# Editing a nanobody against the toxin RelE

The target is the addiction module toxin RelE from Phyllobacterium zundukense: MKQLKFLGDSIKRLRDFPAFARQDAGYQLDKVQRGEEPDDYKPMPSISRGVAEIRIWDDSGTYRLIYTAKMPDAVCVLSVFQKKTQTTRAQEIRLA

The starting binder is a nanobody: EVQLVESGGGLVQAGGSLRLSCVASGITISESVLAWYRQPPGNERDWVATIYRDETDYADSVKGRFTVSRDNAKNTLYLQMNSLEPEDTATYYCWDLFNNIWGQGTLVTVSS

Predicted structure:
């Protein structure tokens, strides 16, 4: 099982999600730590090889977790945010 | 301070049942992602089950035999283990994902 590491303010942002979205996000990260794939994700090679985006759907909106599991002993959560539109903002991608 | 305390382990005959408890303090388990893991003697820690809200997920090796539940009023996570086999012998741990906190573990020994 890989260790979960939250970079920057990502853990604080994740804790601010509505309870349903936060728990769903945590469950998806638990799967990744075990070497499984999230239920709904998109590879993000434009950021870097081995980086992907977990997609979380909630009544309050859509949430994204940018992460990498390319390291043998860690899963790093690089960025966490709510999507304001269907398109990912360039600023959020650069912060990842 | 977040703490998780497991209990309910012991010696049981193959085919028997046990219920493990994990009492949490410092977190609200209904708003967290909690999991059961187990470490067989001399082996790595293996995933058993995860609960989030009203959803549960189980390792293939325990599906249909183990059930995770919560009592939100007591802030306690349960693992009901039925049809136990010698291969289920391990120290069982409760884990909280967001704080990365493990309990001390409770030993389950299943004899033939």
């Amino acid at each position: 099982m890989k260790q979960l590491k939250f970079l920057g303010d990502s853990i604080k942002r994740l804790r601010d999600f509505p309870a349903f979205a936060r728990q769903d996000a945590g469950y998806q990260l638990d799967k990744v730590q075990r070497g499984e794939e999230p239920d709904d994700y998109k590879p993000m090679p434009s950021i870097s090889r081995g980086v992907a985006e977990i997609r979380i759907w909630d009544d309050s909106g859509t949430y994204r977790l940018i992460y990498t599991a390319k390291m043998p002993d860690a899963v790093c959560v690089l960025s966490v945010f709510q999507k304001k539109t269907q398109t990912t903002r360039a600023q959020e991608i650069r912060l990842a | 301070e977040v703490q998780l305390v497991e209990s309910g382990g012991g010696l049981v005959q193959a085919g028997g049942s046990l219920r493990l408890s994990c009492v949490a303090s410092g977190i609200t388990i209904s708003e967290s992602v909690l999991a059961w893991y187990r470490q067989p003697p001399g082996n790595e820690r293996d995933w058993v089950a995860t609960i989030y809200r009203d959803e549960t997920d189980y390792a293939d090796s325990v599906k249909g035999r183990f059930t995770v539940s919560r009592d939100n009023a007591k802030n306690t996570l349960y693992l009901q283990m039925n049809s136990l086999e010698p291969e289920d012998t391990a120290t069982y741990y409760c884990w909280d994902l967001f704080n990365n906190i493990w309990g001390q573990g409770t030993l389950v020994t299943v004899s033939s």

The site centres on the target's helical stretch from F20 to R34, with M1 and L4 alongside. The binder meets it with all three CDR loops and the framework residues Y37, W47 and W102. Numbering runs sequentially along each chain, without an antibody scheme, and edits always refer to the binder.

All structures and outcomes here are computed, not measured. Each candidate is compared with the working design, the best so far.

## S30I, Y52S and D57S

What do S30I in CDR1 and Y52S and D57S in CDR2 do? Predicted binding is reduced, and the pose becomes uncertain. Y52 rests against the target's Q23 and Y27, while D57 hydrogen-bonds to target Y27 and forms a salt bridge with R34. Two small serines probably cover that surface poorly, though S30I may also contribute.

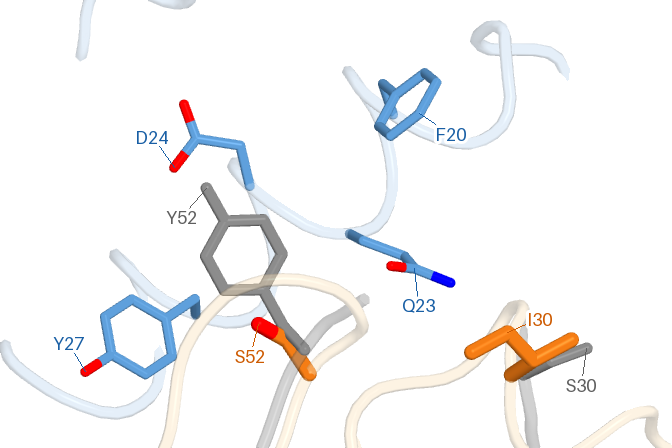
Y52S and S30I near target F20, Q23, D24 and Y27, with old side chains gray, new ones orange and target residues blue. Only one of the repeated predictions is pictured each time, with dashes for its possible hydrogen bonds; the text goes by what most predictions agree on, which may be fewer bonds.

## E31N, Y52F and R53E

How does the binder take E31N, Y52F and R53E? Predicted binding is sharply reduced, with no reliable placement. E31N gives up the charge that pairs with target R22, Y52F removes a hydroxyl, and R53E reverses a charge beside target F20 and Q23. Any of these could matter.

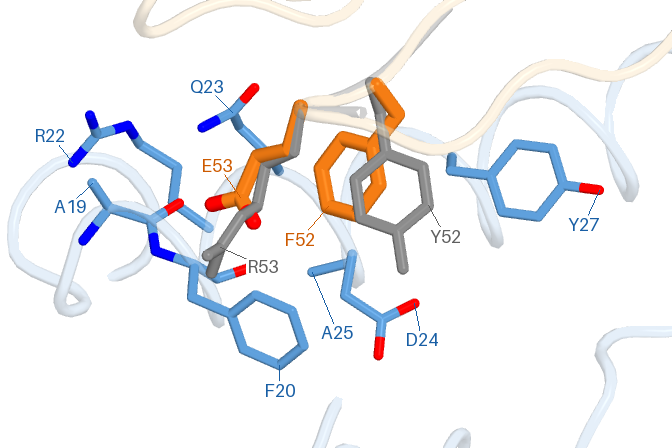
Y52F and R53E, overlaid on the working design's pose, near target F20, Q23, D24 and Y27.

## E31F and F98I

What if E31F in CDR1 accompanies F98I in CDR3? Predicted binding is greatly reduced, and the pose is unresolved. F98 lies against target L14, R22 and G26, where branched isoleucine may be a poor substitute for a flat ring. E31F also forfeits the salt bridge to target R22.

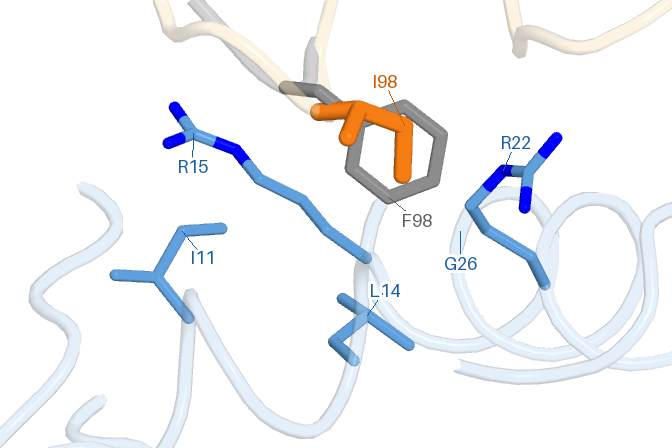
F98I beside target L14, R15, R22 and G26.

## S30Y

What does S30Y do alone? It leaves predicted binding much reduced, without a dependable pose. S30 makes a backbone hydrogen bond with target Q23, which tyrosine could in principle keep. The contacts do not explain the loss, though the large ring may disturb CDR1.

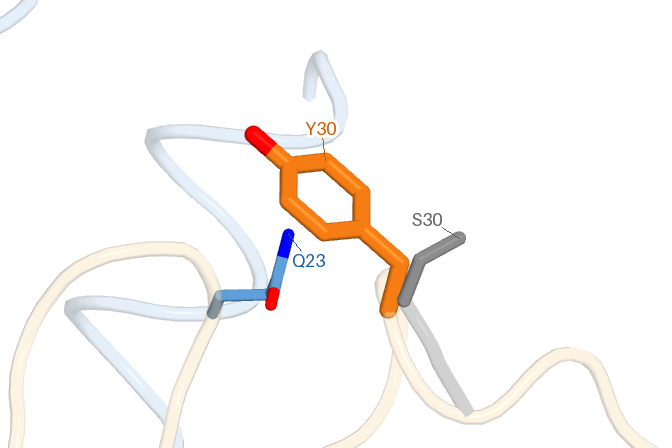
S30Y, overlaid on the working design's pose, near target Q23.

## D57Q and F98E

How do D57Q and F98E fare? Predicted binding is heavily reduced, and no clear pose emerges. Glutamine cannot keep D57's salt bridge to target R34. Glutamate might seem to suit the target's R22, but it probably cannot replace the nonpolar surface of F98.

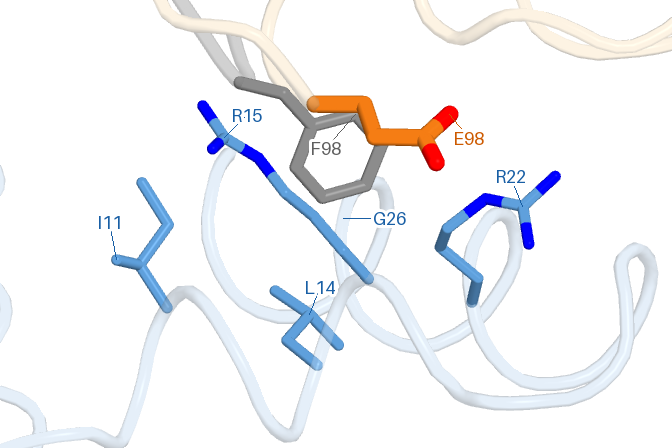
F98E beside target L14, R15, R22 and G26.

## S32H and F98D

What follows from S32H and F98D? The placement turns unreliable as predicted binding is greatly reduced. S32 only grazes target Q23, so the likelier cause is a short, charged aspartate where F98's ring meets target L14 and G26.

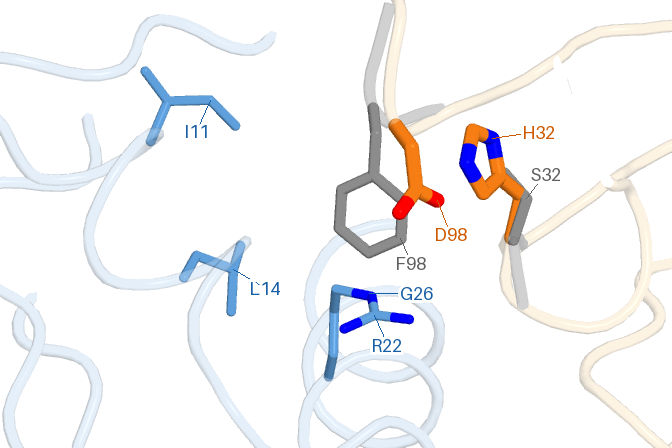
F98D and S32H, overlaid on the working design's pose, with target L14, R22 and G26.

## R53W, D57Y and L97I

What happens with R53W, D57Y and L97I? Predicted binding is again much reduced, with the pose in doubt. Two charged CDR2 residues that touch the target become bulky aromatics. In CDR3, isoleucine moves the branch point of a side chain that contacts target L4, G26 and D30. Their effects cannot be separated.

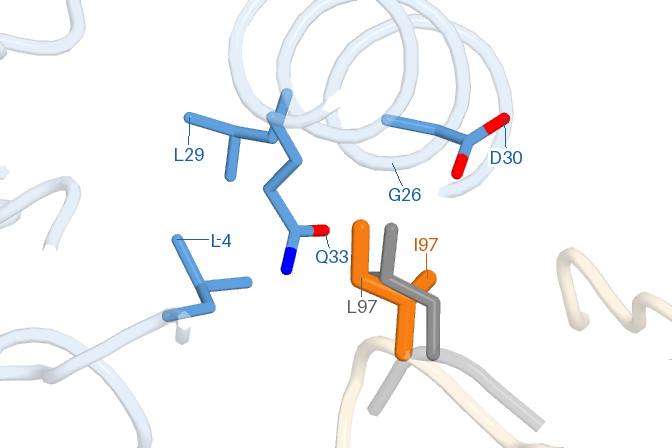
L97I among target L4, G26, L29, D30 and Q33.

## Y52R and F98W

How do Y52R and F98W compare with the original aromatics? They leave predicted binding sharply reduced and the pose unsettled. Arginine removes the ring beside target Y27. Tryptophan stays aromatic but may be too large for F98's place against target R22 and G26.

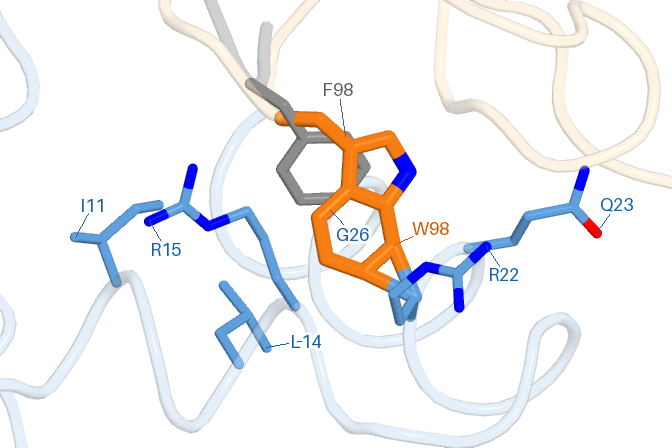
F98W beside target L14, R22, Q23 and G26.

## S30G and Y52F

What comes of pairing S30G with Y52F? Predicted binding is greatly reduced, with no trustworthy pose. Glycine may loosen CDR1 near target Q23, and phenylalanine lacks Y52's hydroxyl. Both candidates containing Y52F fare badly, but neither isolates it.

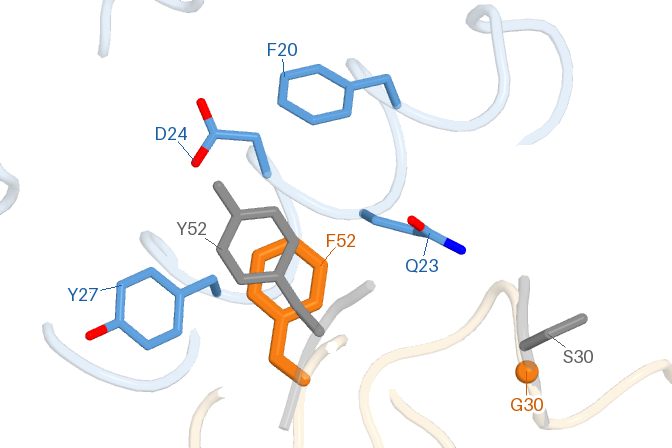
Y52F and S30G near target F20, Q23, D24 and Y27.

## D57S and L97F

What do D57S and L97F do together? Predicted binding is reduced by a wide margin, and the placement is uncertain. Serine gives up D57's charge and may not reach target Y27, while phenylalanine adds bulk over target G26. The pair cannot show how either edit behaves alone.

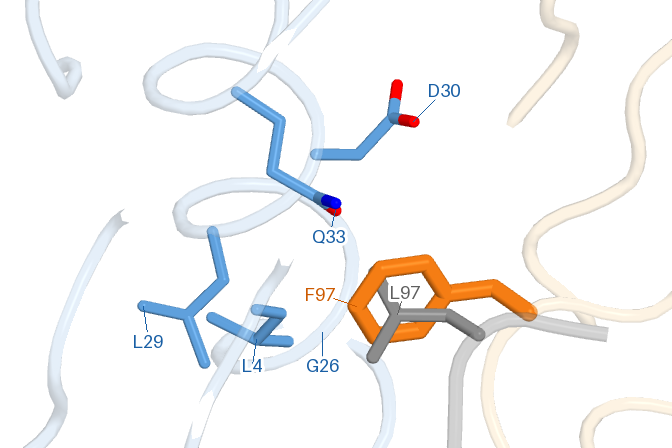
L97F among target L4, G26, L29, D30 and Q33.

## E55K and N100Q

What about E55K in CDR2 and N100Q in CDR3? Predicted binding is improved, and both edits enter the working design. Neither original residue holds a lasting contact with the target, and K55 makes none either. The longer Q100, however, reaches target L4 and hydrogen-bonds to Q33.

That extra reach plausibly explains the gain, although the charge reversal at 55 may contribute. The gain comes despite binder D57 losing its salt bridge to target R34 and binder L97 losing touch with target L4.

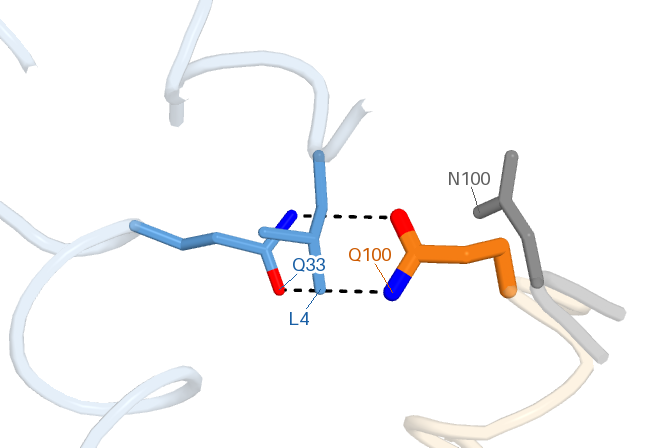
N100Q beside target L4 and Q33.

## V33T and Y52L

What is the effect of V33T in CDR1 with Y52L? Predicted binding is greatly reduced. T33 keeps valine's contact with target G26 but trades packing against Q23 for a hydrogen bond to its backbone. L52 still touches target Q23, D24 and Y27, while binder R53 stops packing against Q23 and L97 regains L4. Touching the same residues may not mean fitting them as closely.

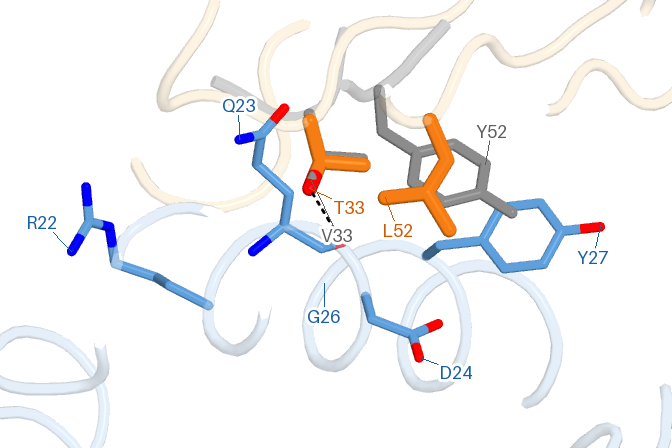
Y52L and V33T with target Q23, D24, G26 and Y27.

## S30L, R53L and D57Y

Where do S30L, R53L and D57Y lead? Predicted binding is sharply reduced, and the pose cannot be trusted. S30 now only brushes target Q23, but R53 forms a salt bridge with target D24 that leucine cannot make. D57Y also replaces a hydrogen-bond partner of target Y27 with a much larger group.

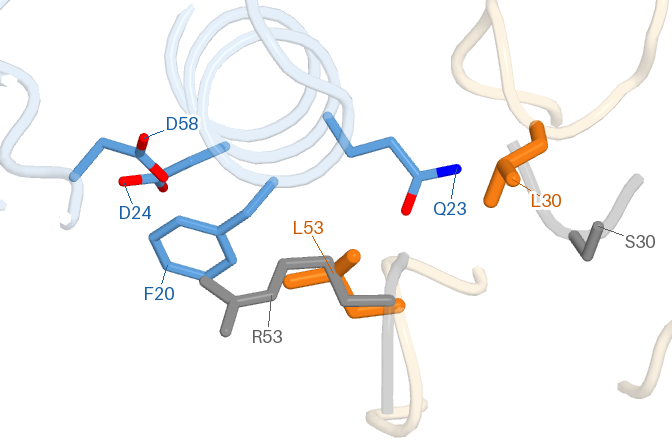
R53L and S30L with target F20, Q23, D24 and D58.

## S30N

What does S30N do by itself? Predicted binding is essentially unchanged, and the working design keeps serine. N30 makes a backbone hydrogen bond with target Q23, while binder E31 loses its salt bridge to target R22. The two may offset each other, and a small polar residue appears tolerated here.

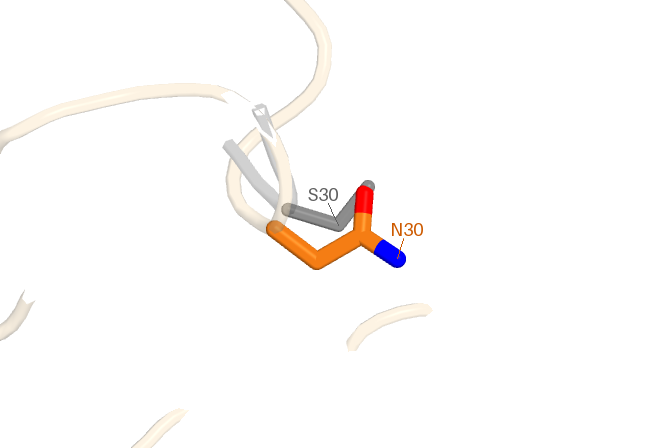
S30N, with no target residue close enough to be drawn.

## Y52N

How does Y52N fare alone? Predicted binding is greatly reduced, and the binder has no well-defined pose. Tyrosine spans target Q23, D24 and Y27. Asparagine can form hydrogen bonds but offers far less surface, suggesting that polarity alone is not enough.

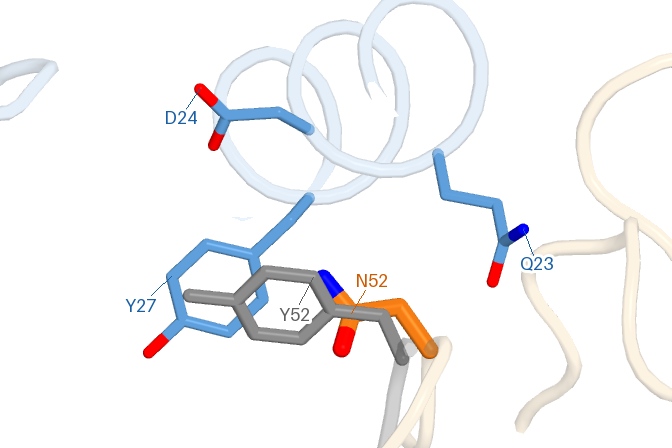
Y52N beside target Q23, D24 and Y27.

## L97K and N99D

What happens when L97K and N99D add charges to CDR3? The result is much reduced predicted binding and an uncertain pose. L97 lies against target G26, L29 and D30, while N99 only skims target R15. Although each new charge has an opposite one nearby, burying lysine in this partly nonpolar spot may cost more than pairing repays.

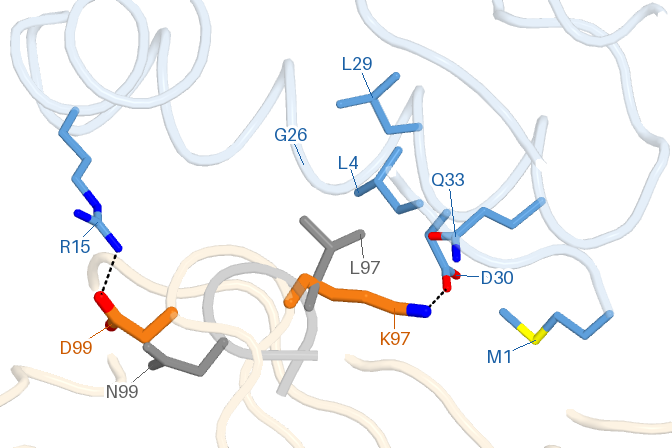
L97K and N99D with target R15, G26, L29 and D30.

## S32H, R53K and L97T

What do S32H, R53K and L97T bring? Predicted binding is improved, and all three carry into the working design. H32, like serine, only grazes target Q23. K53 preserves arginine's contacts with target F20, Q23 and D24, including the salt bridge. T97 loses target L29 but stays against G26 and adds a hydrogen bond to D30.

Elsewhere, binder V33 reaches target Y27, W95 hydrogen-bonds to D30, and F98 gains Q23 while leaving L14. Binder E31 and T50 lose their bonds to target R22 and D30, respectively. The interface seems to resettle, and no single edit can take the credit.

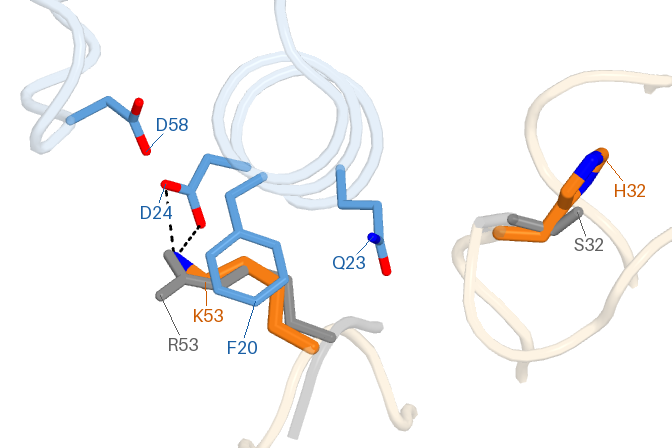
R53K and S32H with target F20, Q23, D24 and D58.

## T97F

What does T97F do on its own? Predicted binding is improved, and F97 joins the working design. Threonine's hydrogen bond to target D30 disappears, but the ring keeps contact with G26 and D30 and extends to L4 and L29. Because glycine has no side chain, target G26 plausibly leaves room for a ring to reach those leucines.

Phenylalanine here was also part of the unsuccessful pair with D57S. That loss may reflect D57S or the different residues elsewhere in that binder.

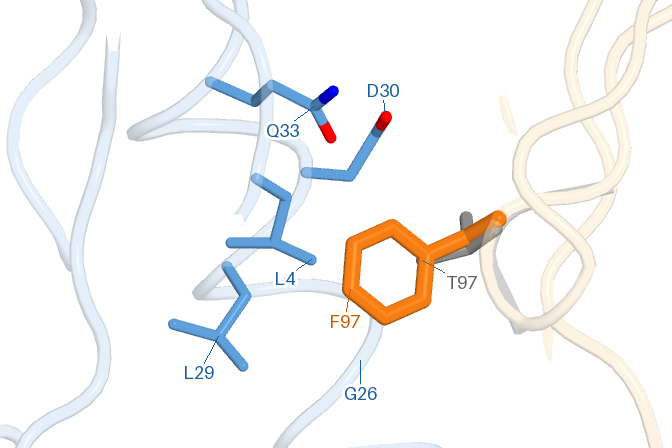
T97F among target L4, G26, L29, D30 and Q33.

## Y52K

How does the working design respond to Y52K? Predicted binding is sharply reduced, so tyrosine stays. K52 still touches target Q23, D24 and Y27, but neighbouring binder K53 loses its packing against Q23 and D24 and its salt bridge. A new salt bridge from binder K55 to target D39 does not make up the loss. Tyrosine may both cover the helix and help position its neighbour.

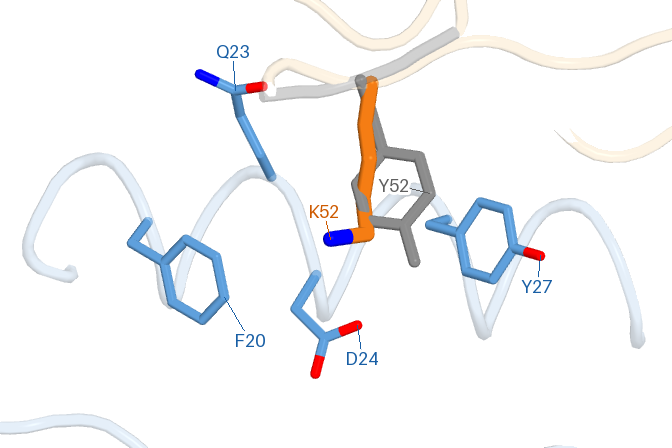
Y52K beside target F20, Q23, D24 and Y27.

## The resulting design

The best design is the T97F candidate, which differs from the start by S32H, R53K, E55K, L97F and N100Q. Its predicted binding is greatly improved over the start, and its interface is modelled with confidence.

Its sequence is: EVQLVESGGGLVQAGGSLRLSCVASGITISEHVLAWYRQPPGNERDWVATIYKDKTDYADSVKGRFTVSRDNAKNTLYLQMNSLEPEDTATYYCWDFFNQIWGQGTLVTVSS

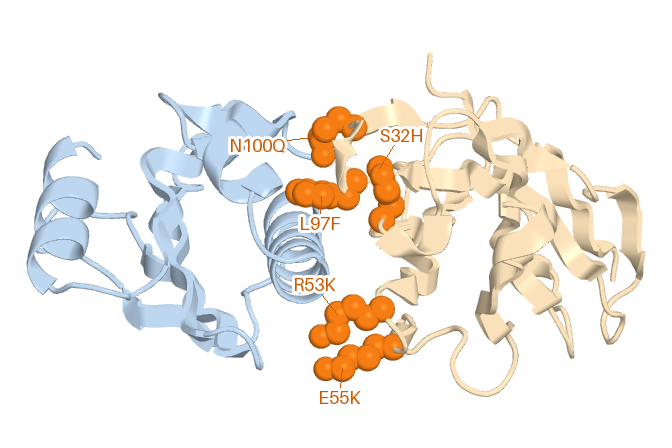
The final complex, with the target pale blue, the binder pale orange and side chains that differ from the start as orange spheres.

## What this target wants from a binder

The predictions favor aromatic cover along the helix. Binder Y52 spans target Q23, D24 and Y27, and both of its isolated replacements sharply reduce predicted binding. F97 covers target L4, G26, L29 and D30, and is the only gain traced to a single edit. F98 lies against target R22, Q23 and G26; every candidate replacing it does worse, though always alongside another edit.

Around these rings, the predictions favor matched polar partners: lysine or arginine at binder 53 for target D24, aspartate at 57 for Y27, and glutamine at 100 for Q33. These preferences rest on combined edits. Binder Y37 and W95 hydrogen-bond to target D30, V33 sits against the helix, and W47 and W102 cover target R34 and M1.

The predictions argue against replacing Y52 or placing a bulky ring at binder 30, where serine or asparagine serves. More tentatively, they discourage lysine at 97, acids at 98 and losing the positive charge at 53.